The target is a TlpA family protein disulfide reductase from Thiotrichales.

Target sequence: MLVKLFSLAKTLFLSIITATVLSTAANAFTDFDSKQTTIEDEIGNGKWTIVEVWASDCGACRAHMPDMVKFDGKLDNVRVLGIALDGQPGKAAAQDMIDEYKMPFKNILSNPIEMNAWMELNAEEGLIGTPTFMIFNPEGKLTALQPGILPTTSLVKYIEANS

Starting binder: RLENDFDFYYFAPDLAEKYVGEFLKLLEDYRENGRDPYDAYEEFAEKIRRKEGITPTQAQWVLLVIMRELGPDSPELREWMRERLRQ

Every structure and outcome here is a computed prediction, and none has been tested by experiment.

We begin with R31→T, in the binder's first helix, where the arginine lies against the target's L12 and S15. Should the binder carry this substitution, its predicted affinity holds about steady. The threonine only grazes the target's I16, and binder Y41 loses touch with target I113, so those contacts seem dispensable here. The starting design remains the running best.

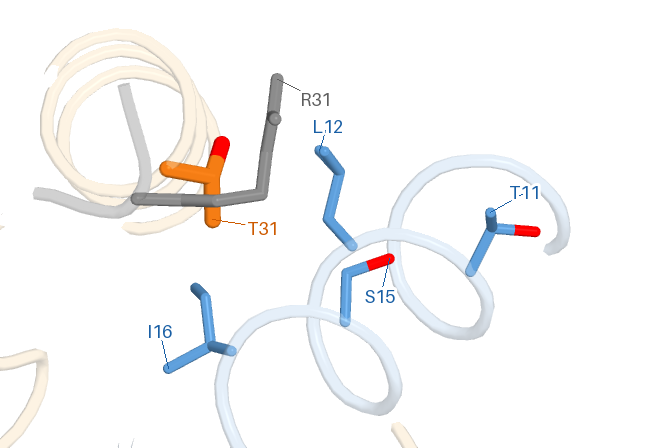
R31→T beside target L12, S15 and I16, with the old side chain gray, the new one orange and the target's residues blue. Each close-up shows one of several predicted models, with close polar atoms joined by dashes; the text counts only contacts that most of the models share.

Now take T57→Y, in the third helix. The threonine just brushes the target's A55, D57, L85, D86 and P112. For this variant, binding probably improves by a wide margin. The tyrosine settles against target A55, D57, L85, P112 and T130, and the pose shifts. Binder D5 and Q60 gain hydrogen bonds to the backbone of target G59 and D86, respectively, while binder F6 loses contacts. The ring likely fills a hollow that threonine could hardly reach. This becomes the running best.

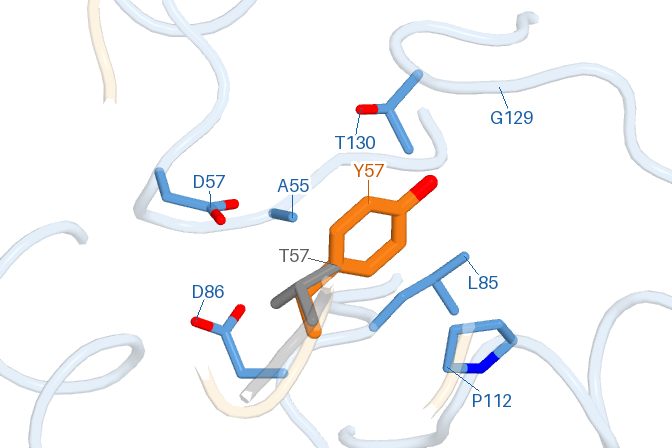
T57→Y among target A55, D57, L85, D86, P112 and T130.

Next is L2→T, in the binder's opening loop, at a leucine with no lasting hold on the target. Under this substitution, predicted binding is much worse. The threonine finds no partner either, yet the pose shifts. The contacts don't explain the loss, and we keep the leucine.

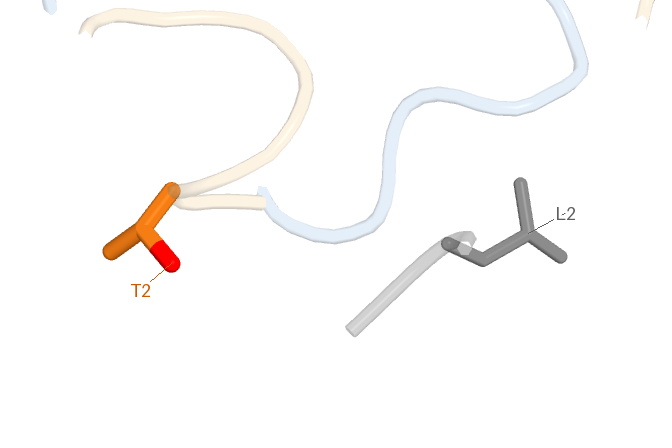
L2→T, with the old binder laid onto the new pose and no target residue close enough to draw.

The next candidate is L27→A/L85→K. Binder L27, in the first helix, has no stable contact at this stage, while binder L85, in the fourth, rests against target A117 and W118. Should the binder carry both, its predicted affinity falls sharply. No reliable binding arrangement emerges. A charged lysine may suit that hydrophobic patch poorly, or alanine may weaken the binder's fold, but we can't separate the two effects. Neither is kept.

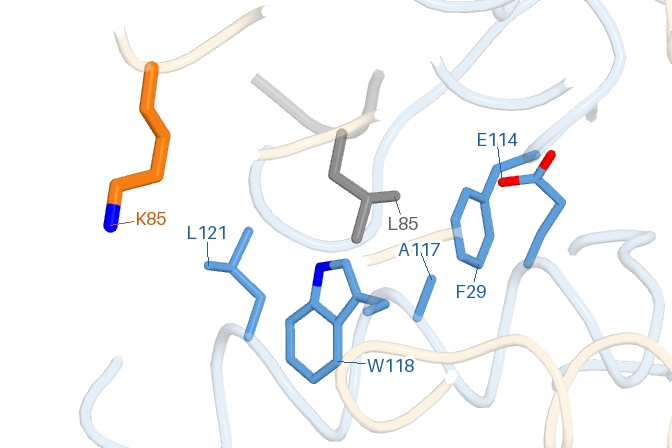
L85→K near target F29, A117, W118 and L121, with the variant laid onto the earlier design's pose.

Staying in the fourth helix, consider M81→H, where the methionine touches target I113 and A117. For this variant, binding probably deteriorates a great deal. Histidine retains only A117, the pose shifts, and binder Q60 loses its hydrogen bond to target D86, although binder F6 regains some contacts. A rigid, polar ring presumably fits this greasy surface less well than a flexible methionine. We keep M81.

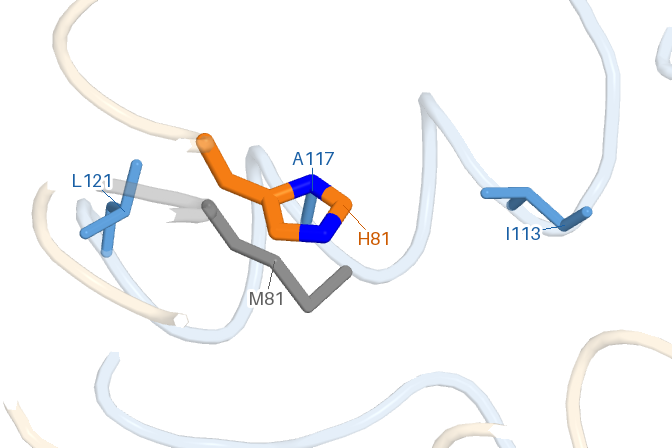
M81→H beside target I113, A117 and L121.

Now we have Y57→S/W80→M. The binder's tyrosine sits among target A55, D57, L85, P112 and T130, and its tryptophan, in the fourth helix, leans on target I17. Under this pair, predicted binding is far worse, and no dependable pose is found. Shrinking the tyrosine plausibly empties the hollow again, which fits what we saw with threonine, but losing the tryptophan may contribute too. The running best stands.

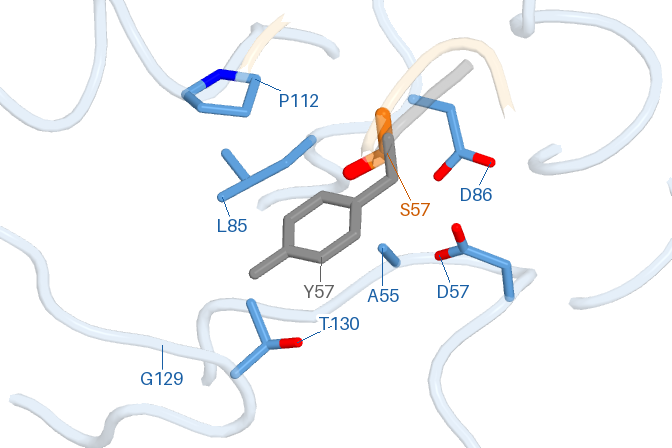
Y57→S among target A55, D57, L85, P112 and T130.

Then comes L77→M, also in the fourth helix, where the leucine meets target F13. Should the binder carry this substitution, its predicted affinity rises. Methionine keeps F13 and reaches target L14 as well. Elsewhere, binder P37 picks up target T20, and binder M81 picks up E120 and L121. The longer, unbranched chain probably follows this hydrophobic target helix more comfortably. This is our new running best.

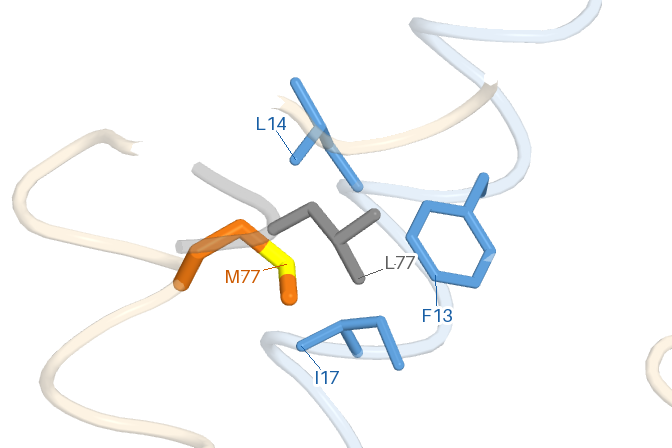
L77→M beside target F13, L14 and I17.

A little further along is E83→A, at a glutamate that lies against target V21. For this variant, binding probably deteriorates severely. Alanine only skims target S23 and A25. Despite new contacts from binder D5 and F6, distant ones disappear: binder T55, P56 and Y57 lose target D57, G90 and T130, respectively. The glutamate's length may help seat the whole binder, and it stays.

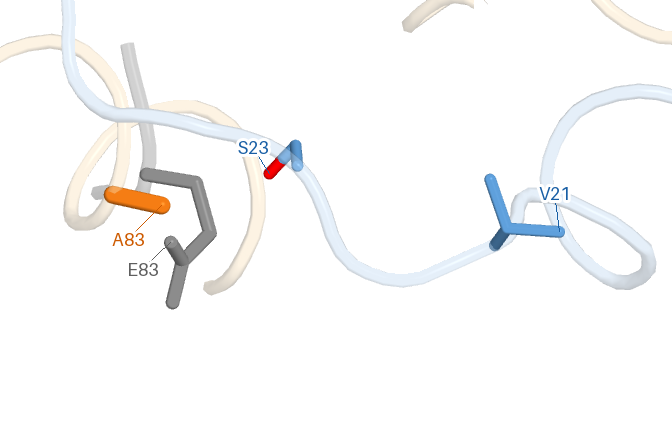
E83→A near target V21 and S23.

At the binder's very tip we try R1→S, where the arginine has no consistent partner. Under this substitution, predicted binding is essentially unaffected. Serine comes faintly within reach of target G59, while binder W80 and M81 let go of target I17 and E120. This loose end seems to contribute little, and the running best is unchanged.

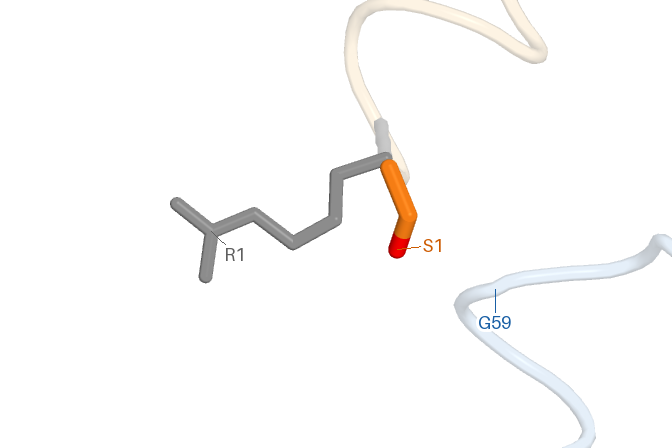
R1→S near target G59.

Back in the third helix, we have Q60→L. The glutamine hydrogen-bonds to the backbone of target D86 and touches P112. Should the binder carry leucine here, its predicted affinity falls. Leucine contacts target N111 and P112 but cannot make the hydrogen bond, and binder M81 loses target E120 and L121. The added packing is likely too little to repay those losses, so we set this candidate aside.

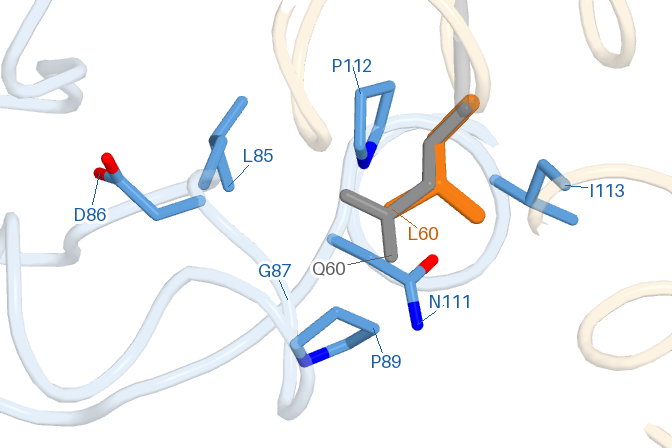
Q60→L near target D86, G87, P89, N111 and P112.

The next candidate is Q60→Y/R84→I. It replaces that same glutamine, along with an arginine in the fourth helix that forms a salt bridge with target E114. For this variant, binding probably improves. Tyrosine spreads across target G87, P89, N111 and P112. Isoleucine still touches E114, but the salt bridge is gone, and binder E42 now sits near that like charge. The broad ring may compensate for the missing hydrogen bond where leucine could not, though neither substitution is tested alone. Both enter the running best.

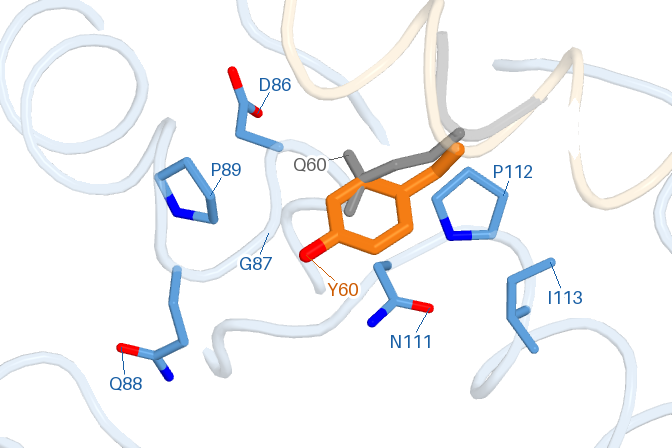
Q60→Y among target D86, G87, P89, N111 and P112.

In the second helix, D39→E alters an aspartate that makes no persistent contact. Under this substitution, predicted binding is about the same. Glutamate has no partner either. Binder Q87 gains a backbone hydrogen bond with target A26, and binder D5 loses target C58. Keeping the same charge outside the interface probably changes little, and we stay with aspartate.

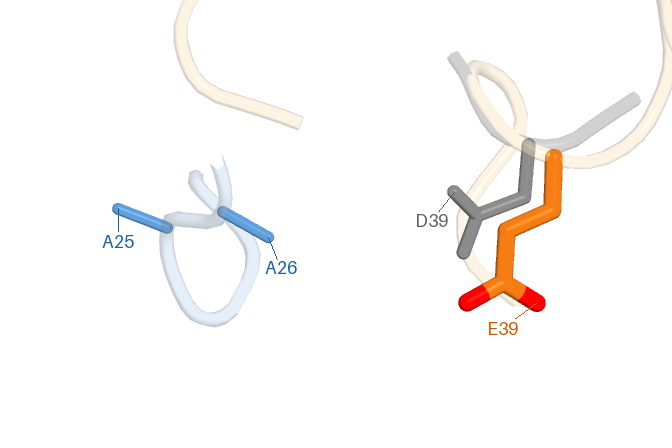
D39→E near target A25 and A26.

Now consider F6→L, in the first helix. This phenylalanine began against target I128, G129, T130, P147 and G148, but has no firm contact in the running best. Should the binder carry leucine instead, its predicted affinity holds roughly steady. Leucine doesn't engage either, while binder V20 gains target F6 and binder L85 loses target F29. The current pose apparently has little use for the ring. The substitution is not carried forward.

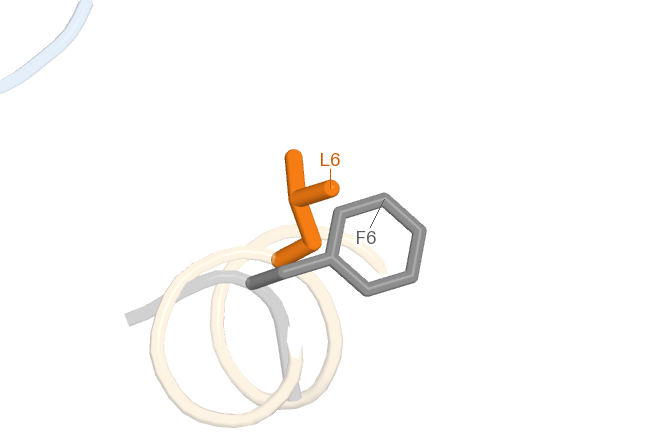
F6→L, with no target residue close enough to draw.

Nearby is E3→N, at a glutamate that stays clear of the target. For this variant, binding probably persists much as before. Asparagine stays clear too, suggesting that the charge here matters little. The running best remains as it is.

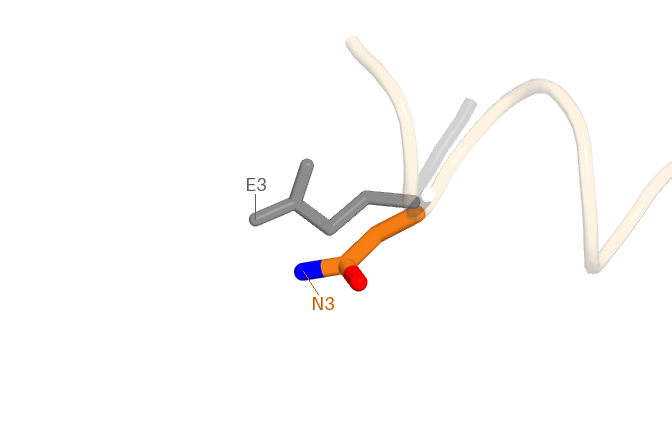
E3→N, with no target residue near enough to show.

Further along the first helix, L24→E replaces a leucine nestled against target A9 and F13. Under this substitution, predicted binding is largely unaffected. Yet glutamate makes no lasting contact, the pose shifts, binder L27 loses target F13 and I16, and binder L64 loses target P112. The contacts don't explain why this costs so little. We keep the leucine.

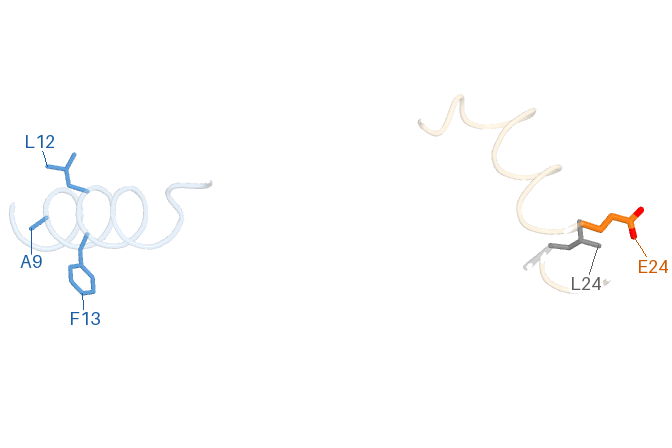
L24→E beside target A9, L12 and F13.

The best design overall therefore carries T57→Y/Q60→Y/L77→M/R84→I. It has a confidently modelled interface and is predicted to bind far better than the starting design.

Final binder: RLENDFDFYYFAPDLAEKYVGEFLKLLEDYRENGRDPYDAYEEFAEKIRRKEGITPYQAYWVLLVIMRELGPDSPEMREWMREILRQ

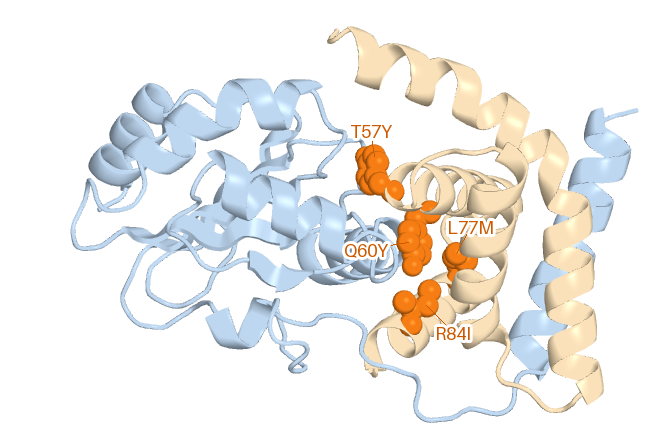
The whole final complex, with the target pale blue, the binder pale orange and the side chains that differ from the start as orange spheres.

So what does this target want? Above all, the predictions favor a large aromatic side chain at binder position 57, reaching target A55, D57, L85, P112 and T130. They also favor tyrosine at 60, across target G87, P89, N111 and P112, at least when paired with isoleucine at 84. Beside these, binder W61, L63 and L64 cover the target's surface around P112 and I113, and binder R68 hydrogen-bonds to target N116 and L127, though these positions are never varied.

Along the binder's fourth helix, the predictions favor flexible hydrophobic side chains: methionine at 77 against target F13, and methionine at 81 against target A117, E120 and L121. They also favor keeping glutamate at 83 and, less certainly, leucine at 85 against target A117 and W118.

Binder positions 1, 3, 6, 24, 31 and 39 tolerate the substitutions tried. The predictions weigh against a small residue at 57, leucine at 60, histidine at 81, alanine at 83 and the pair L27→A/L85→K. They also weigh against threonine at 2, a reminder that a residue can matter without touching the target.